Engineer: A loop arginine sits between the starting antibody's aromatic rings and an aspartate. It belongs to our target, a CENP-V/GFA domain-containing protein from Eurotiomycetidae.

Target: MSFKGICNCGNIQVSLDQQPEVTLICHCRNCTKAGGGPFSINYAVEDSTANINDPHASLKIYEDANTDSGNRIQRQFCGNCGSPILSKSPKYPRMSIFKAMLFEELSPPSMEVFTGSRVGFLEPIEGAEQG

Starting Fv, numbered sequentially along each chain: VH: QVQLVQSGSELKKPGASVKVSCKASEYTKTDRYINWVKQAPGQGFEWMGWIDTETGEPTYAQGFTGRFVFSLDTSVSTAYLQISSLKAEDTATYYCANDYTFAFLYWGQGTTVTVSS VL: DVVMTQTPPSLPVNPGEPASISCRSSQSGPDPLRNLNQHWYLQKPGQSPQLLIYKARFRYSGVPDRFSGSGSGTDFTLKISWVEAEDVGVYFCSQFNGTAFTFGGGTKLEIK

The predicted pose of the binder on its target:
Amino acid sequence: MSFKGICNCGNIQVSLDQQPEVTLICHCRNCTKAGGGPFSINYAVEDSTANINDPHASLKIYEDANTDSGNRIQRQFCGNCGSPILSKSPKYPRMSIFKAMLFEELSPPSMEVFTGSRVGFLEPIEGAEQG
Amino acid sequence: QVQLVQSGSELKKPGASVKVSCKASEYTKTDRYINWVKQAPGQGFEWMGWIDTETGEPTYAQGFTGRFVFSLDTSVSTAYLQISSLKAEDTATYYCANDYTFAFLYWGQGTTVTVSS
Amino acid sequence: DVVMTQTPPSLPVNPGEPASISCRSSQSGPDPLRNLNQHWYLQKPGQSPQLLIYKARFRYSGVPDRFSGSGSGTDFTLKISWVEAEDVGVYFCSQFNGTAFTFGGGTKLEIK
């Protein structure tokens, strides 16, 4: 019924009403540092369709003020295992940007952003809008 | 299956008030945000704002921050739009609609408010 | 404030012909979420609107596959690969920009 993701230690579980149709890829430096990979891959969802189950109060919040986008991005992560969970942008107060790798199924990306920062050994993903 | 049923059409004089109701079906679980949308005769749509049915907090579009009040009666799953100090320009059909992932899946049948002197 | 400029305002079409409706958002600059928040509705004569296309390109349940949507940047298109008599009505695009919904001015589709 619902679409579930979990952090490495299991303390934080995310449920979405359904698997979103697409993911979004961000190549910006703050995203690559936050996740330790060459890009972030994300499910952007409206808040009422998502539920965060955090019975151990492991979820921590970092205010990331110096992003490549110029926005102050709130990054939420598991304080026990370090797994990134979601980001929030002040531009979209009703949306949450969950890290798609928390989930077992990965939808195709519809868009890549900050592609000027794409690591040199990666190709653009066919079918994704480039920005 | 969600249905939104609105109160009947109303004829009003300038300066009066009107209160339009929007009742969700008995079994709805998806009415977190109820939006109000104005359609003047022969015109397109203007979004008026929403109400968060979990918190009761209204949000008003620019241009709808004065004479327009959104409210709830959660005991009967009903949202309300009240317009005070009615003007001729308020003549329109008013729709309520849910929003799910920012798409309006279910619209009420519309309530026509006619303001005539 | 975002303005959605929709063209054409009127679209007379013979039955069986294709139709295309355009919508342009005035919201400039990069926004990776714009396509996720763009939708198309049909208001048939005497009825309330119904959702046709959500997230720029996905058909809502029960919508015939002759309807398709696409979008790139600020430009969005609804296509009907062949028009049937039941398609008559006014088509509206919408966008949510993070805080507000905006509608296009509408396209009245008519049978010639």

Analyst: That is target Arg94, met by heavy Tyr33, Trp50, Asp99 and Phe102. Every structure and binding outcome here is computed, not measured.

Engineer: The light P32F variant and the starting design bind about equally. True or false?

Analyst: False; predicted binding is worse. In CDR-L1, proline rests on target Val113, whereas phenylalanine meets Tyr92 and Met95. The pose shifts, and light Asp31 loses its salt bridge to target Lys91 and its hold on Tyr92.

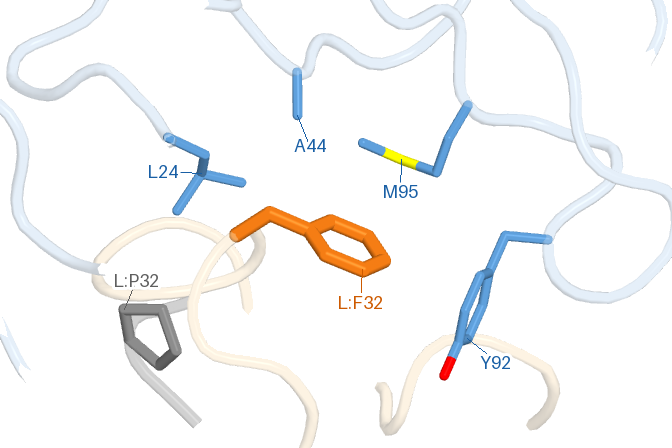
Light P32F near target Tyr92 and Met95, with the old side chain gray, the new orange and target residues blue. In every panel, a dashed line is a polar contact in that particular model; a bond that most other predictions lack is treated as absent in the text.

Engineer: Do light L33Q, F96L and T99V make a better or worse binder?

Analyst: A far worse one, by prediction. Polar Gln33 abandons leucine's partners, target Tyr92 and Met95, for Val22 and Ala44. Leu96 loses a faint contact, while Val99 settles against target Pro93. The pose moves and light Asp31 again loses its partners, but no single mutation can be blamed.

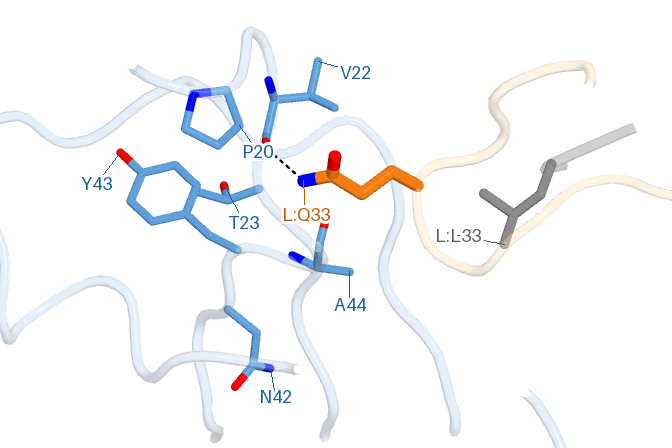
Light L33Q near target Val22 and Ala44.

Engineer: Do light N35A, R57S, N97Q and A100S improve recognition?

Analyst: No, modelled recognition worsens greatly. Alanine cannot keep Asn35's hydrogen bond to target Glu129. None of the new residues makes steady contact, and light Asp31's salt bridge disappears.

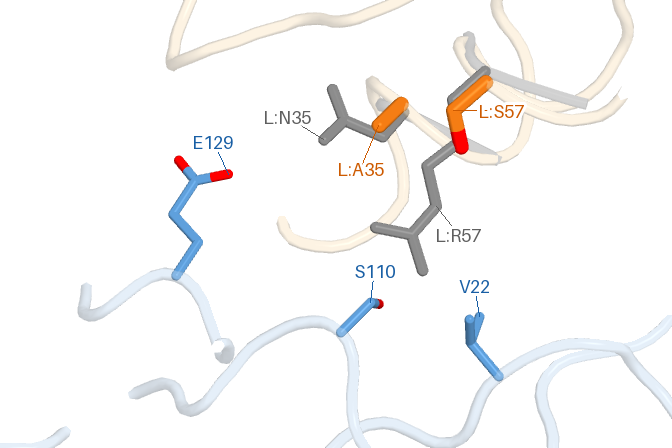
Light N35A and R57S with target Val22, Ser110 and Glu129.

Engineer: Tighter or looser after light Y54W?

Analyst: Looser, as predicted. This framework tyrosine lies against target Glu21 and hydrogen-bonds to it. Tryptophan does neither, suggesting that the carboxylate suits a well-placed hydroxyl better than a larger ring.

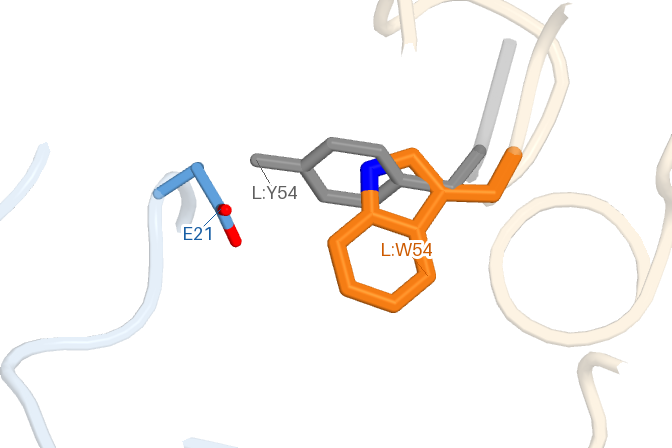
Light Y54W beside target Glu21.

Engineer: With heavy T30R and light P30F and R34A, is binding more or less avid?

Analyst: About equally avid in the model. Light Pro30 only grazes target Lys91; phenylalanine reaches Val113 and Gly131. The other two positions make no steady contact either way. The starting design remains the running best.

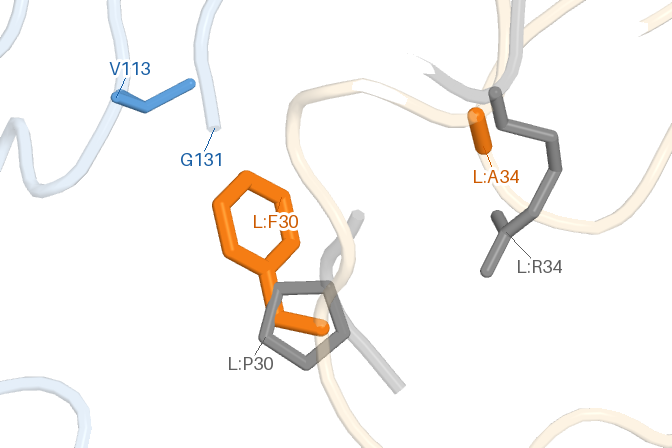
Light P30F and R34A with target Val113 and Gly131.

Engineer: Light N97M leaves binding about equal. True or false?

Analyst: False; it is predicted to bind worse. This CDR-L3 asparagine brushes target Lys91 and Tyr92, while methionine makes no lasting contact. Light Asp31's salt bridge goes too, as in the trial containing glutamine here, so asparagine may support that arrangement.

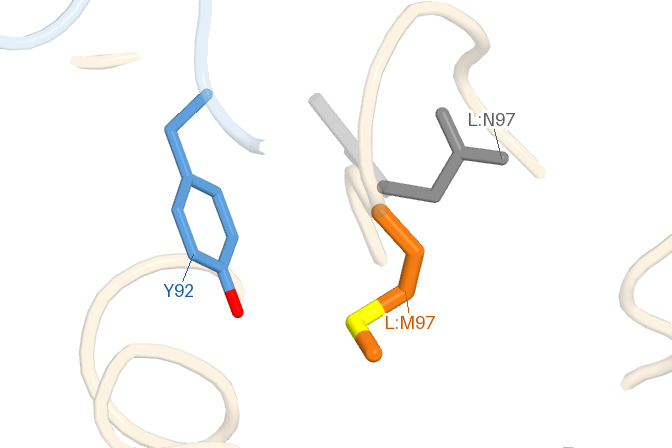
Light N97M near target Tyr92.

Engineer: Better or worse with heavy Y33R and Y100S plus light D31V and Y54L?

Analyst: Far worse, the prediction says. The original residues engage target Arg94, Asp17, Lys91 and Glu21, respectively. With all four replaced, no reliable pose emerges, so their effects cannot be separated.

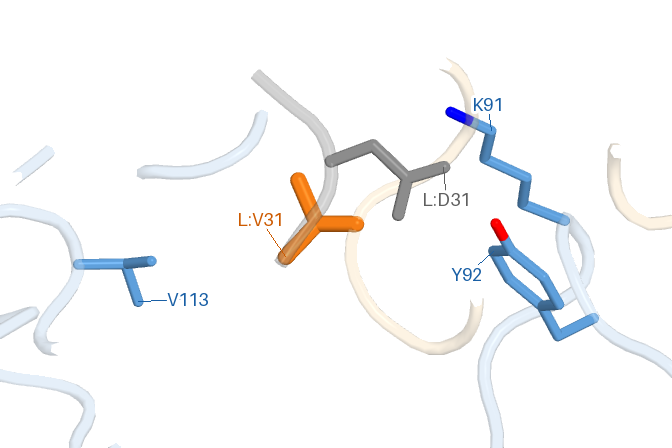
Light D31V, laid onto the earlier pose, near target Lys91 and Tyr92.

Engineer: Does recognition improve with heavy D99G, Y100R and F102Y plus light L33I?

Analyst: No, computed recognition is far worse, and the pose is too uncertain to read. Glycine removes CDR-H3's charge partner for target Arg94, and arginine replaces the tyrosine bonded to Asp17. Either could matter, as could the subtler mutations at two residues that touch target Met95.

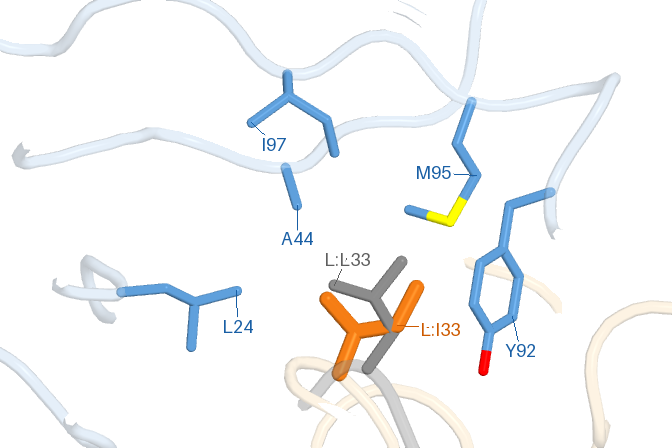
Light L33I near target Tyr92, Met95 and Ile97.

Engineer: Tighter or looser after heavy D31L?

Analyst: Predicted tighter, making this the running best. Neither side chain steadily touches the target from this CDR-H1 position. Light Thr99 gains target Pro93, while light Asn35 loses its bond to Glu129. These contacts do not explain the gain.

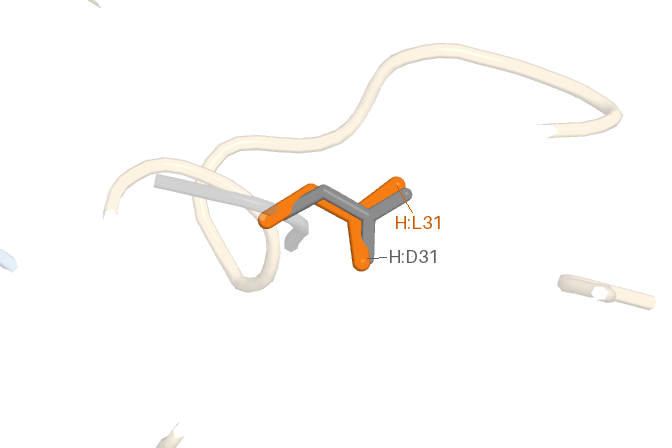
Heavy D31L, with no target residue close enough to draw.

Engineer: Does light F58T bind more or less avidly than that running best?

Analyst: Less avidly, by prediction. The CDR-L2 ring lies against target Glu21, which threonine scarcely reaches. The pose shifts and light Asp31 loses its bonds, so the ring probably helps seat the light chain.

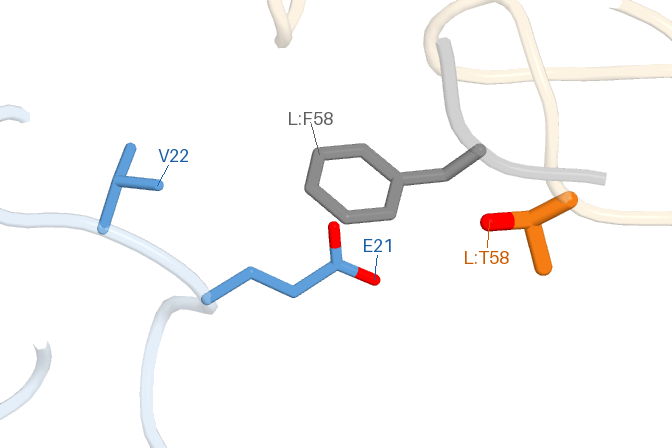
Light F58T beside target Glu21 and Val22.

Engineer: Heavy T101S with light R34A, N35F and F96V binds about like the running best. True or false?

Analyst: False; predicted binding is better, and all four carry forward. Light Ala34 makes a new backbone hydrogen bond to target Tyr92, while the other three stay peripheral. Light Leu36 and Phe58 gain nonpolar contacts with target Leu24 and Val22. R34A also appears in the earlier neutral trial, so it cannot take the credit alone.

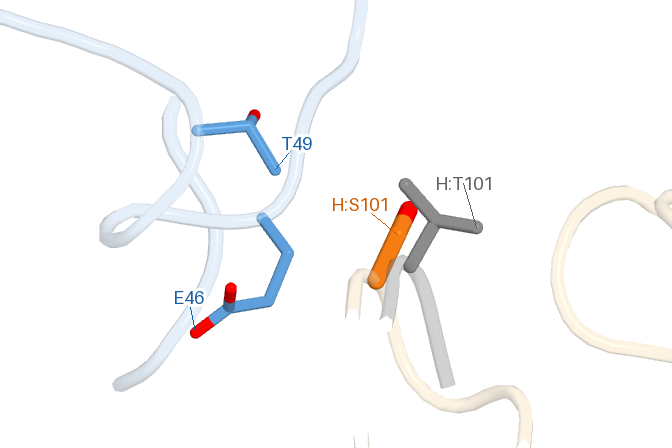
Heavy T101S near target Glu46 and Thr49.

Engineer: Do light P30F, Q38F and V96Y make a better or worse binder?

Analyst: Better in the model, and this becomes the running best. Unlike proline, Phe30 spreads over target Met111, Val113, Glu129 and Gly131. Tyr96 presses on target Tyr92, which valine only skims, and Phe38 makes no steady contact. Light Leu33 and Leu36 gain target Ile97 and Met111. Broader nonpolar packing plausibly helps, though no mutation is isolated.

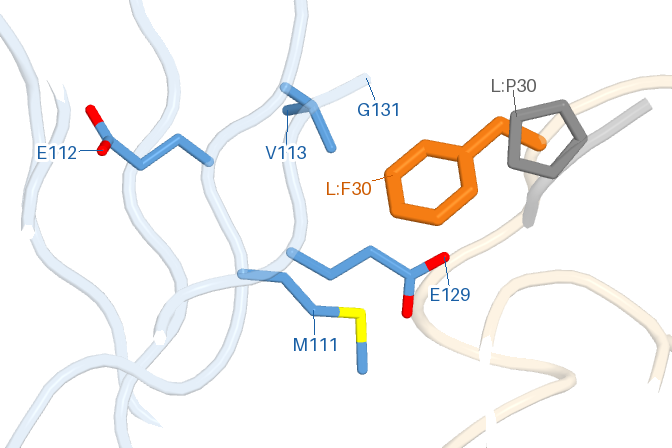
Light P30F with target Met111, Val113, Glu129 and Gly131.

Engineer: Does heavy F102W improve recognition?

Analyst: No, predicted recognition worsens. Both rings contact target Glu46, Arg94 and Met95, but light Leu33 loses target Ile97. The extra bulk may fit poorly, though the contacts offer little explanation.

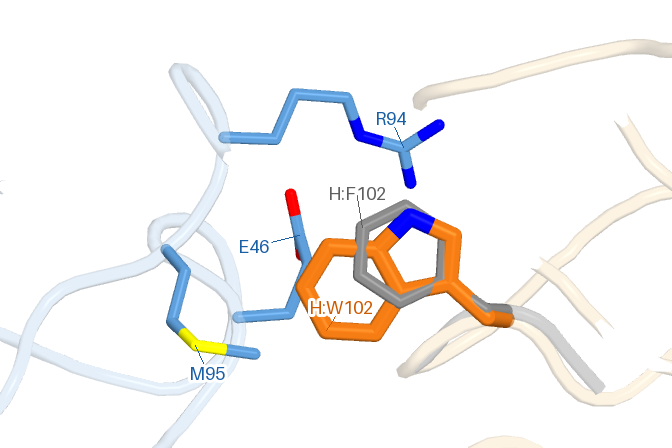
Heavy F102W among target Glu46, Arg94 and Met95.

Engineer: Tighter or looser after heavy R32I with light D31E and Y96S?

Analyst: Looser, as modelled. Glu31 keeps the salt bridge and hydrogen bond but no longer lies against target Tyr92, and Ser96 loses that ring too. Heavy position 32 stays marginal, while light Phe30 loses target Val113 and Gly131. Keeping the charge pair is apparently not enough.

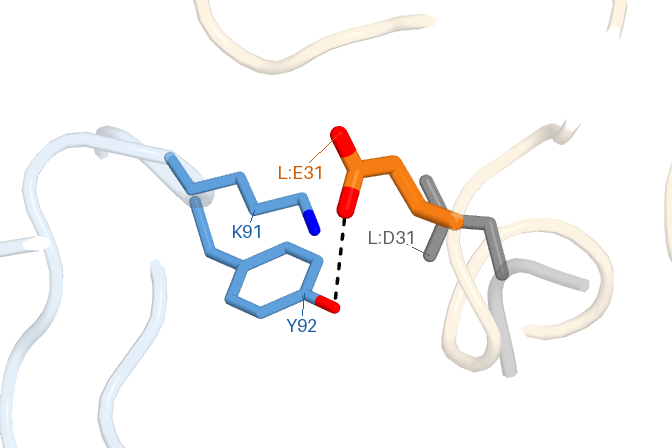
Light D31E beside target Lys91 and Tyr92.

Engineer: Does heavy F102N bind more or less avidly than the running best?

Analyst: About equally, by prediction, so Phe102 stays. Asparagine gives up target Met95, keeps Glu46 and hydrogen-bonds to Arg94. A polar bond may offset the lost packing at this charged spot.

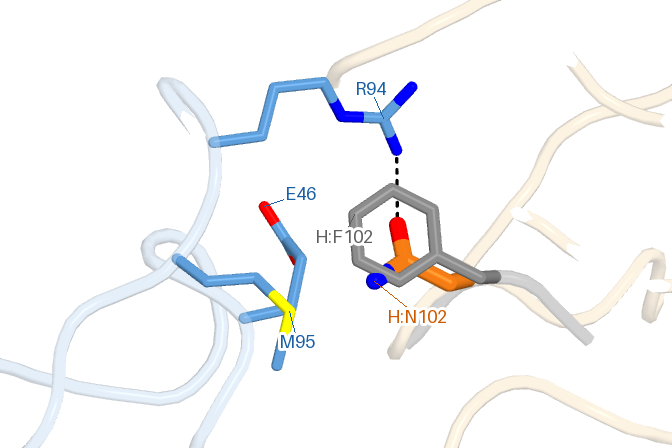
Heavy F102N among target Glu46, Arg94 and Met95.

Engineer: The light F30H variant and the running best bind about equally. True or false?

Analyst: True, in the prediction, and Phe30 is retained. Histidine keeps target Gly131 but loses Met111, Val113 and Glu129, so phenylalanine's broad coverage seems dispensable.

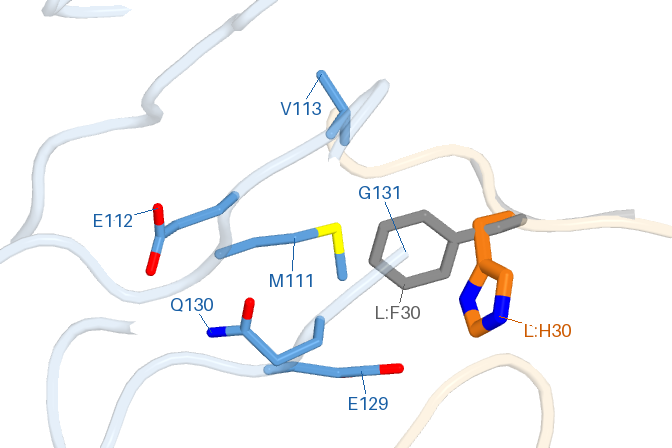
Light F30H near target Met111, Val113 and Gly131.

Engineer: Which design is best overall?

Analyst: The one combining heavy D31L and T101S with light P30F, R34A, N35F, Q38F and F96Y. It is predicted to bind far better than the start, with a confidently modelled interface.

Final design: VH: QVQLVQSGSELKKPGASVKVSCKASEYTKTLRYINWVKQAPGQGFEWMGWIDTETGEPTYAQGFTGRFVFSLDTSVSTAYLQISSLKAEDTATYYCANDYSFAFLYWGQGTTVTVSS VL: DVVMTQTPPSLPVNPGEPASISCRSSQSGFDPLAFLNFHWYLQKPGQSPQLLIYKARFRYSGVPDRFSGSGSGTDFTLKISWVEAEDVGVYFCSQYNGTAFTFGGGTKLEIK

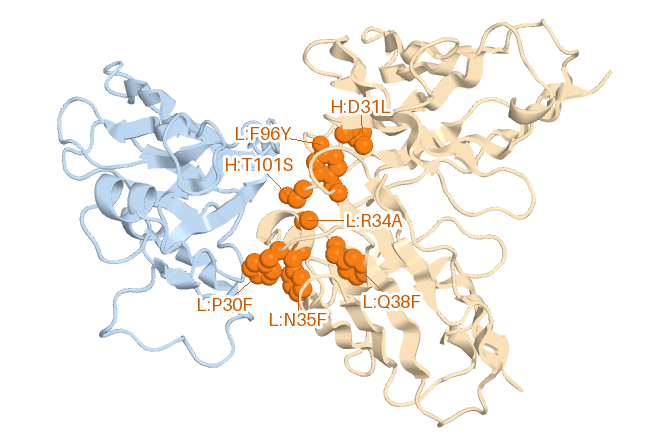
The final complex, with target pale blue, binder pale orange and changed side chains as orange spheres.

Engineer: What does this target want from a binder?

Analyst: The predictions favor aromatics and an acid around target Arg94, from heavy Tyr33, Trp50 and Asp99, with heavy Tyr100 bonding to target Asp17. These are never tested singly. Heavy 102 accepts phenylalanine or asparagine, but tryptophan fares worse.

At target Lys91 and Tyr92, they favor light Asp31, flanked by Pro32, Leu33, Tyr96 and Asn97. At target Glu21, they favor light Tyr54 and Phe58, alongside the salt bridge from Lys55. Nonpolar CDR-L1 side chains cover target Leu24, Ile97 and Met111, although light 30 also tolerates histidine.

Avoid a bulky ring at light 32, tryptophan at light 54, a small residue at light 58, and replacing several interface anchors together. Watch light Asp31's salt bridge, too: whenever a modelled pose loses it, predicted binding is worse.